Client: The target is a DUF2190 family protein from Pseudovibrio, possibly just one domain of it: MRNYIQDGVAITLTAPHDVSSGDGLQVGSLFGVVATNAATGEDVETVMQGVFELPKTDGEQVAQGEPLYWDKTEKRLTATASDNLKVGAAVLAAGPAEPSVCARLSGYSA

The starting minibinder is: SPNLSPSDKRLLEEARKEVREFLRRYGVKEYKILEEKVEPDKERPGYKVMIITVEVAPGEKAKLYINRPAEEENN

Co-folded model of the target and the binder:
Amino acid sequence: MRNYIQDGVAITLTAPHDVSSGDGLQVGSLFGVVATNAATGEDVETVMQGVFELPKTDGEQVAQGEPLYWDKTEKRLTATASDNLKVGAAVLAAGPAEPSVCARLSGYSA
Amino acid sequence: SPNLSPSDKRLLEEARKEVREFLRRYGVKEYKILEEKVEPDKERPGYKVMIITVEVAPGEKAKLYINRPAEEENN
């Protein structure tokens, strides 16, 4: 009945490429921000909820609250949904020339 | 596998349910379990950690760690 274990689920991803702490990483339909540096093939702790500043596709304007998707190829957030995993929403607007955007990760894919 | 204690088997069954629910919430409807372990939790006396390695997409793996109090064997 009571979930005294709570929060007893943590996740690591096997890095499909080298990553540095703070990078966004997608593995299948899972997405999060890696907590440490890791080389290809290593397990890396990955934070799947929270607010993070991540790189944004150049030239895109993003409104506050707009859904954000991860471009797995270019390794950056985009407002473009097709072929990209939905990962969260913008906390603040970001203009076309801004290289990054603050995103709140939803913690779930929909 | 048949070499786990009854209490560890129960913990692992519950951990599998947690993994299924977690992966479903994150959009993973199909996955393959590659490895399962039950170990004492070195950081939390009296707890076990269940470590379930899954393939969530071709060649792409995740490892889920579920911590629970150890169950008594005298049931």

Consultant: All structures and binding effects here are model predictions, not experimental findings.

Client: The first variant is V56N/Y65F. The binder's V56 packs against target V27 and L30, while its Y65 pairs backbones with target A10 and rests on A10 and T12.

Consultant: Predicted binding is much weaker, with no reliable pose. Polar asparagine may suit that hydrophobic patch poorly, though the lost tyrosine hydroxyl could also matter.

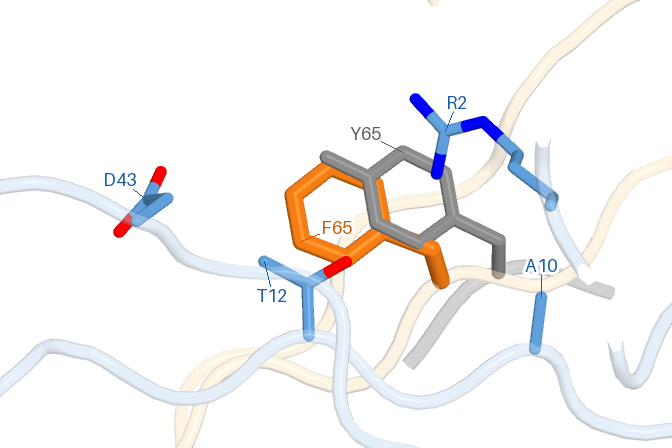
Y65F beside target A10 and T12, with the old side chain gray, the new one orange and target residues blue. The close-ups each come from a single predicted structure, whose polar contacts are dashed; some don't hold up in repeat predictions, and the text doesn't count them.

Client: What about L23R/I66Y? Helix residue L23 touches target L30; strand residue I66 has no lasting contact.

Consultant: This gives much weaker predicted binding and no dependable placement. Arginine may put a charge against hydrophobic L30, or tyrosine may crowd the binder's fold.

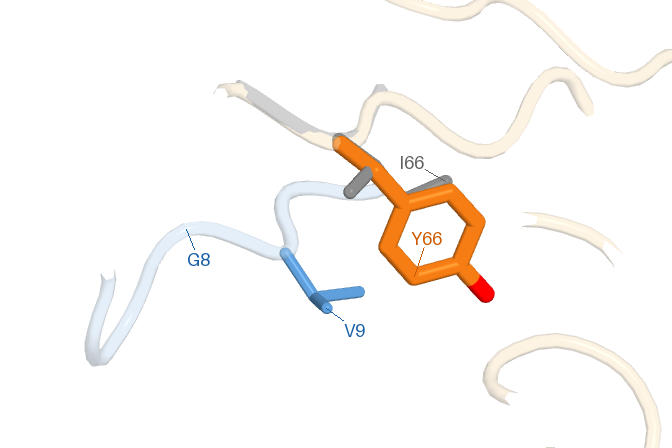
I66Y, overlaid on the earlier pose, near target G8 and V9.

Client: And Y26L/Y65W? Helix residue Y26 lies against target L30, M48, G107 and Y108, hydrogen-bonding to S29 and G107. Y65 pairs with target A10.

Consultant: Binding is predicted to be far weaker, and the pose is uncertain. Leucine lacks tyrosine's reach and hydroxyl, while tryptophan adds bulk; either could be responsible.

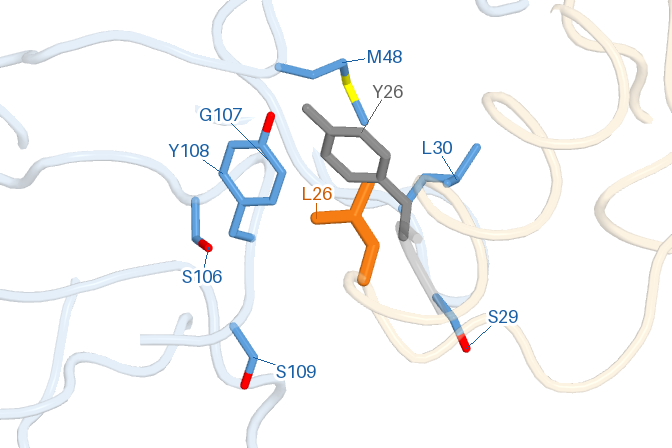
Y26L near target L30, M48, G107 and Y108.

Client: Next is A62T/N67M, both on the binder's third strand. A62 packs on target I11, and N67 grazes target I5.

Consultant: No convincing complex emerges, and predicted binding is much weaker. Branched threonine might not fit against I11, but methionine's effect cannot be separated.

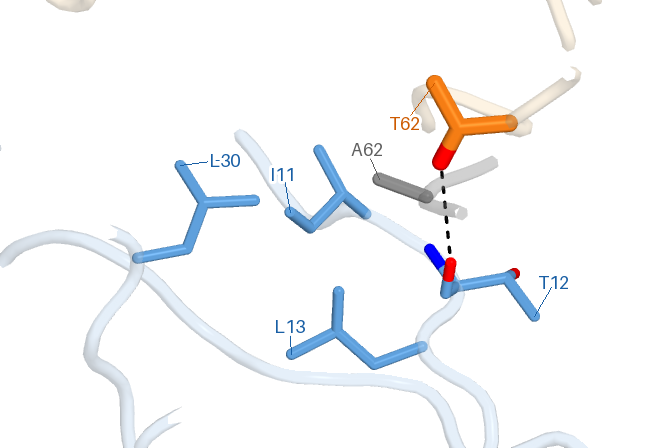
A62T near target I11, L13 and L30.

Client: How does N67P/N75Q fare? N67 only brushes target I5, and the binder's terminal N75 has no steady contact.

Consultant: Predicted binding is stronger, so this becomes the reference, the design that subsequent variants build on and are compared with. P67 packs against target Y4 and G8, binder F22 gains target I5, and Q75 stays uninvolved. Proline may steady the strand's end, although the substitutions are not tested separately.

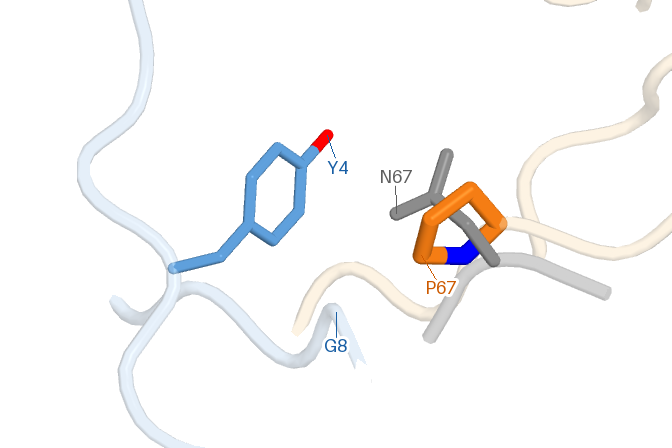
N67P beside target Y4 and G8.

Client: Consider R25Q/Y26H in the helix. Here R25 hydrogen-bonds to target Q6 and leans on Y108; Y26 covers target L30, M48 and G107 and hydrogen-bonds to Q49.

Consultant: The prediction is weaker binding. Q25 bonds backbones with target S109, and H26 keeps L30 and G107, hydrogen-bonding to S29 and G107. The Q6, Y108, M48 and Q49 contacts disappear, suggesting that the shorter side chains cover too little.

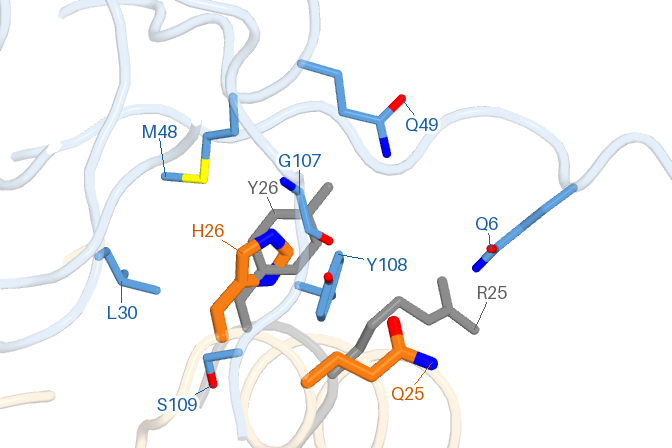
R25Q/Y26H near target Q6, M48, Q49 and Y108.

Client: What of R44K/P67N? The binder's loop residue R44 skims target Y4, and P67 packs on target Y4 and G8.

Consultant: Predicted binding is weaker. K44 makes no steady contact, and N67 only grazes Y4. That supports proline's value at 67, though R44K may contribute.

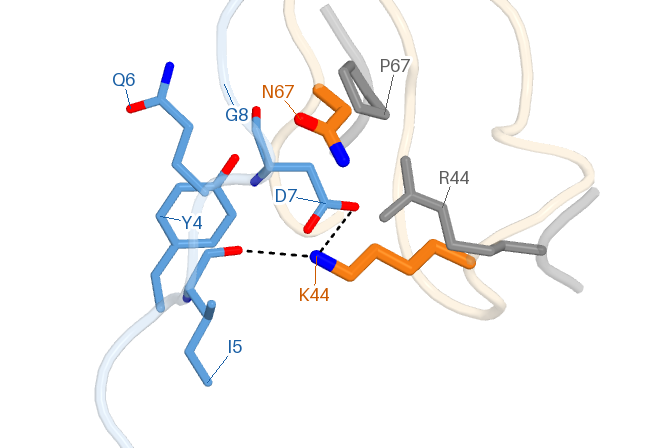
R44K/P67N near target Y4 and G8.

Client: Then K17R/E18P, in the helix. K17 has no stable contact, and E18 sits near target D7.

Consultant: Stronger binding is predicted, making this the reference, with N67P/N75Q retained. R17 still has no stable contact, and P18 lightly touches target V9. Removing repulsion between E18 and D7, both negative, is a plausible but unisolated cause.

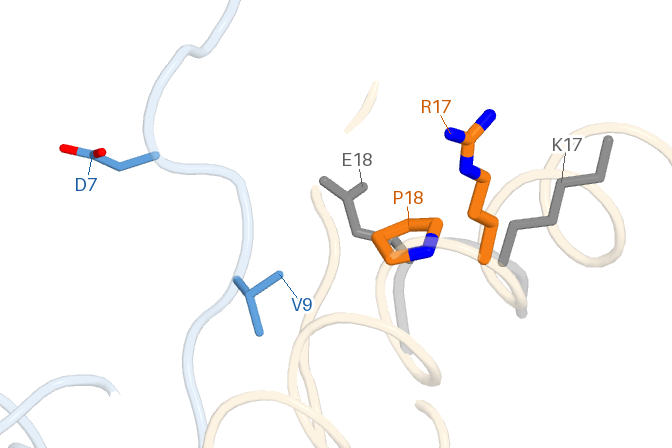
K17R/E18P near target D7 and V9.

Client: What happens with F22R/K63L? Helix residue F22 packs on target V9, I11 and M48. Strand residue K63 pairs backbones with target T12 and forms a salt bridge with target D43.

Consultant: Predicted binding becomes far weaker, without a trustworthy pose. Arginine brings charge to a hydrophobic cluster and leucine cannot form the salt bridge, so both are suspect.

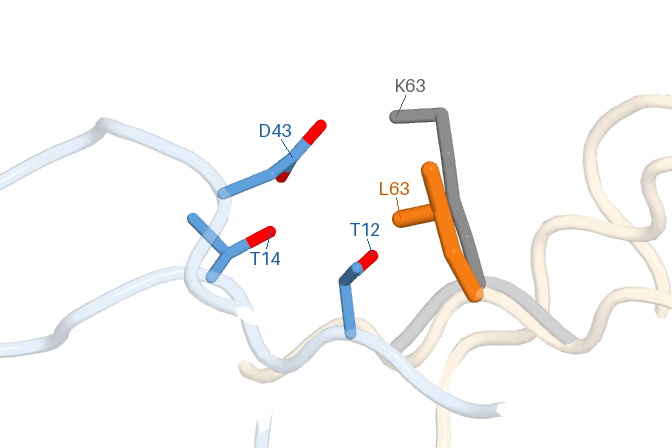
K63L, overlaid on the earlier pose, near target T12, T14 and D43.

Client: And F22L/I66L? F22 sits against target V9, I11 and M48; I66 now grazes target G8 and V9.

Consultant: Much weaker predicted binding results, with no settled pose. Both substitutions stay hydrophobic, so shape probably matters: leucine may not replace the ring at 22, or may suit the strand less at 66.

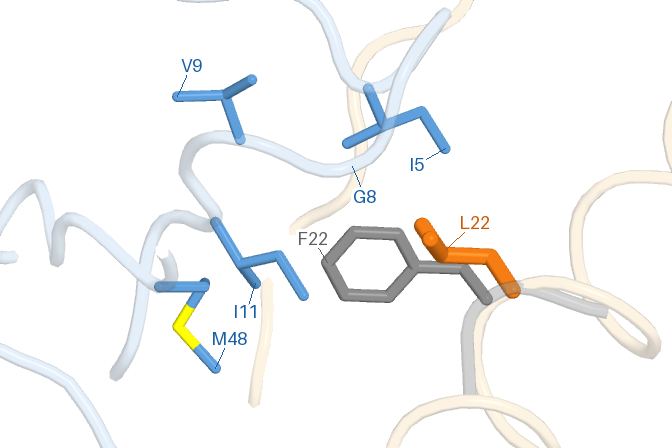
F22L near target V9, I11 and M48.

Client: Take R44I/K63L. R44 now lacks a steady contact, while K63 binds target T12 and D43.

Consultant: Binding is expected to be much weaker, and placement is unreliable. With R44 off the interface, the lost salt bridge is the likelier cause.

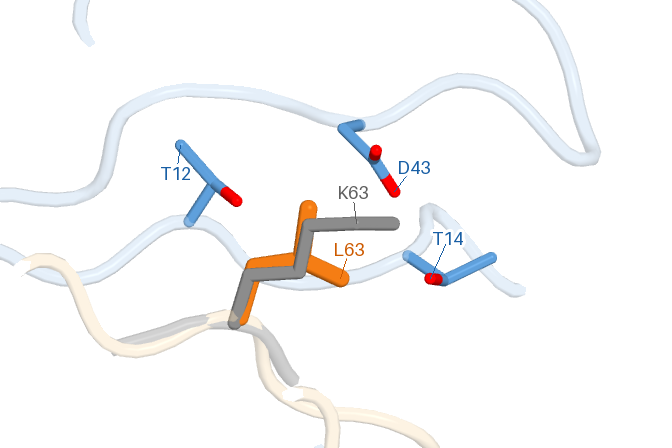
K63L, superposed on the earlier pose, beside target T12 and D43.

Client: How about R25K/G27A? R25 rests on target Y108, and loop residue G27 hydrogen-bonds through its backbone to target S29.

Consultant: Predicted binding is essentially unchanged, so the reference stays. K25 keeps Y108 and adds a salt bridge with target D7; A27 keeps the S29 bond. Preserving those contacts probably explains the tolerance, though the added bridge brings no evident net gain.

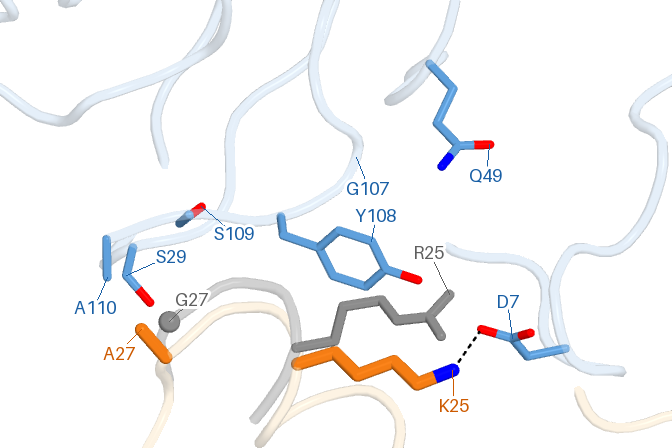
R25K/G27A near target D7, S29 and Y108.

Client: Now Y47K/K63Q. Y47, on the binder's second strand, has no regular contact; K63 pairs with target T12 and bridges to D43.

Consultant: The model gives far weaker binding and no clear pose. Glutamine is polar but uncharged, again pointing to the salt bridge, although Y47K could disturb the fold.

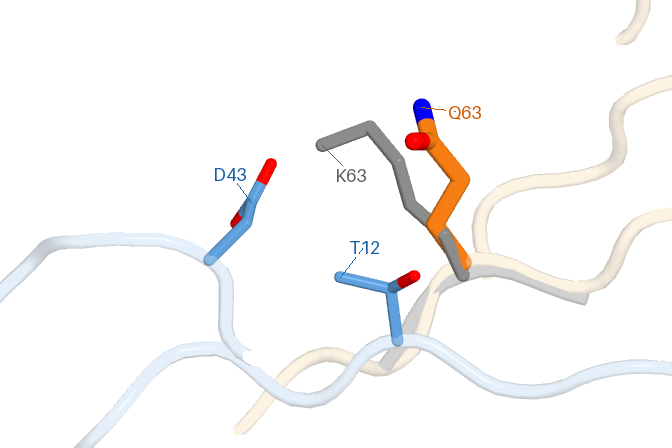
K63Q near target T12 and D43.

Client: What does F22I/Y65Q do? F22 contacts target V9, I11 and M48, and Y65 lies over target A10 and T12.

Consultant: It makes predicted binding weaker. I22 touches target I5 and V9 but misses I11 and M48. Q65 keeps the A10 backbone bond but packs on target R2 instead, and binder A62 loses I11. Binder D41 and E43 gain salt bridges to R2, and R25 bonds to target Q6, apparently too little to offset the lost packing.

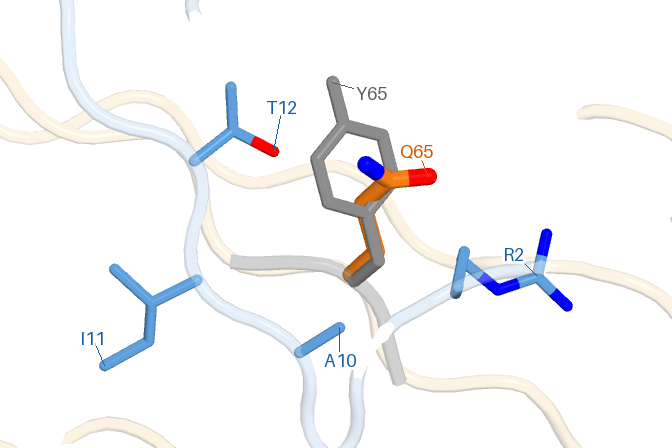
Y65Q near target R2, A10 and T12.

Client: And Y26S/Y65F? Y26 contacts target L30, M48, Q49 and G107; Y65 contacts target A10 and T12.

Consultant: Predicted binding is far weaker, leaving the pose unresolved. Serine is probably too small to cover Y26's patch, though Y65F never appears alone and may share the blame.

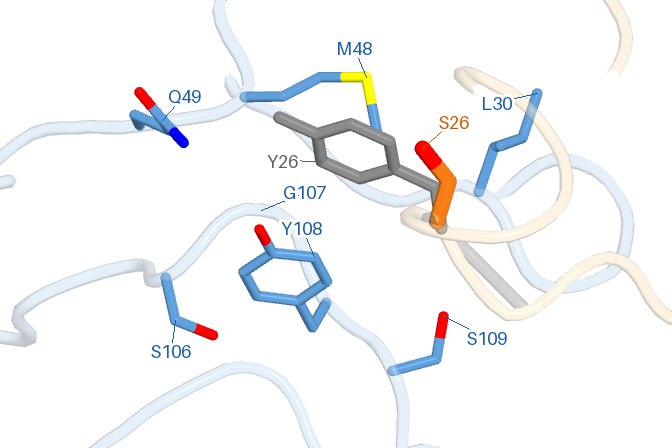
Y26S near target L30, M48, Q49 and G107.

Client: Next, F22M/A57L. F22 packs on target V9, I11 and M48, while strand residue A57 brushes target G28.

Consultant: Here predicted binding is much weaker. M22 reaches only target I5 and V9, and L57 packs on G28. Binder D41 gains a salt bridge to target R2, but binder V56 and A62 lose L30 and I11 respectively. The hydrophobic center seems to loosen.

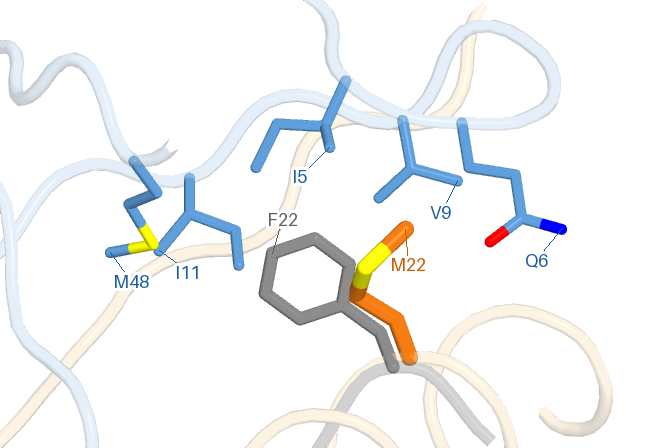
F22M near target I5, V9, I11 and M48.

Client: What about P18V/K63Y? P18 grazes target V9; K63 has its bonds to target T12 and D43.

Consultant: Far weaker binding is predicted. V18 still grazes V9, and Y63 keeps the backbone pairing and packs on T12 and D43, without a salt bridge. Binder F22 loses I11, V28 its bond to S29, and V56 its contact with V27. Packing against D43 seems a poor replacement for charge pairing, though V18 may contribute.

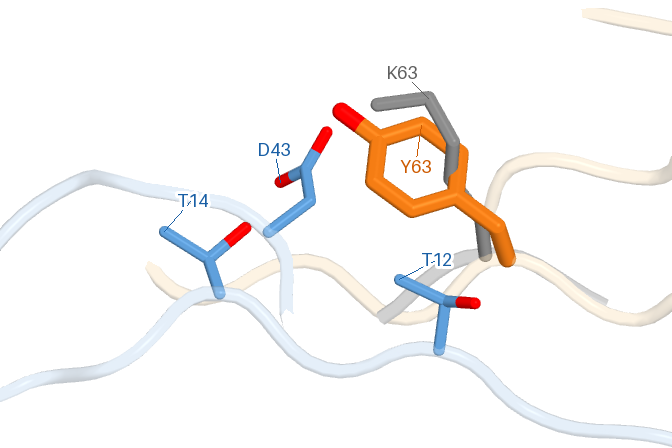
K63Y beside target T12, T14 and D43.

Client: And R25D/V56Y? R25 leans on target Y108, and V56 on target V27 and L30.

Consultant: Predicted binding is much weaker, with no credible pose. Aspartate is short and might repel target D7, while tyrosine may overfill valine's space.

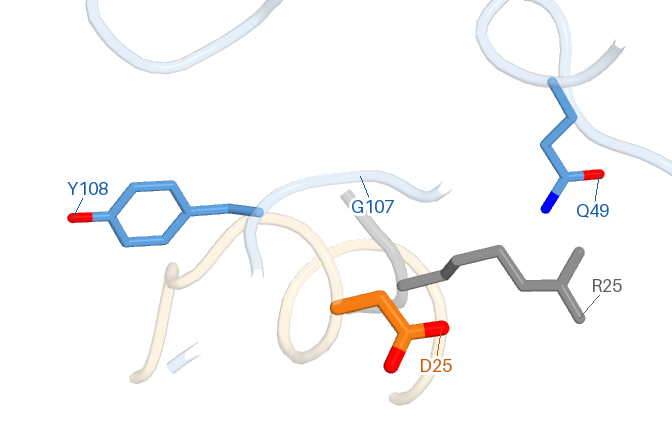
R25D near target Q49, G107 and Y108.

Client: Which design is best overall?

Consultant: The one carrying K17R/E18P/N67P/N75Q, with a confidently modelled interface and much stronger predicted binding than the start: SPNLSPSDKRLLEEARRPVREFLRRYGVKEYKILEEKVEPDKERPGYKVMIITVEVAPGEKAKLYIPRPAEEENQ

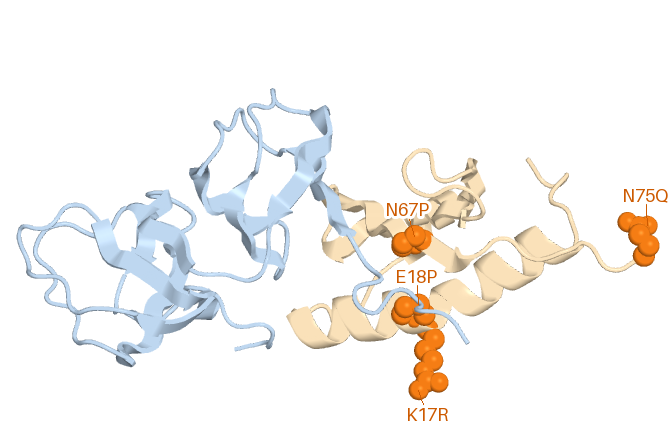
The final complex, with the target pale blue, the binder pale orange and side chains differing from the start as orange spheres.

Client: So what does this target want from a binder?

Consultant: The predictions favor a strand pairing binder K61, K63 and Y65 with target T14, T12 and A10, with lysine at 63 for target D43 and E60 bridging to target K72. Beside it, they favor hydrophobic packing: aromatic F22 on target V9, I11 and M48; Y26 on L30 and M48; small A62 and L64 on I11; and L23, V28 and V56 around L30. Position 25 accepts arginine or lysine against target Y108, and prolines at 18 and 67 accompany the gains.

They disfavor acidic residues near target D7, losing the charge at 63, replacing the rings at 22 or 26, and polar or bulky residues at 56. Since substitutions come in pairs, each single-position preference remains an inference.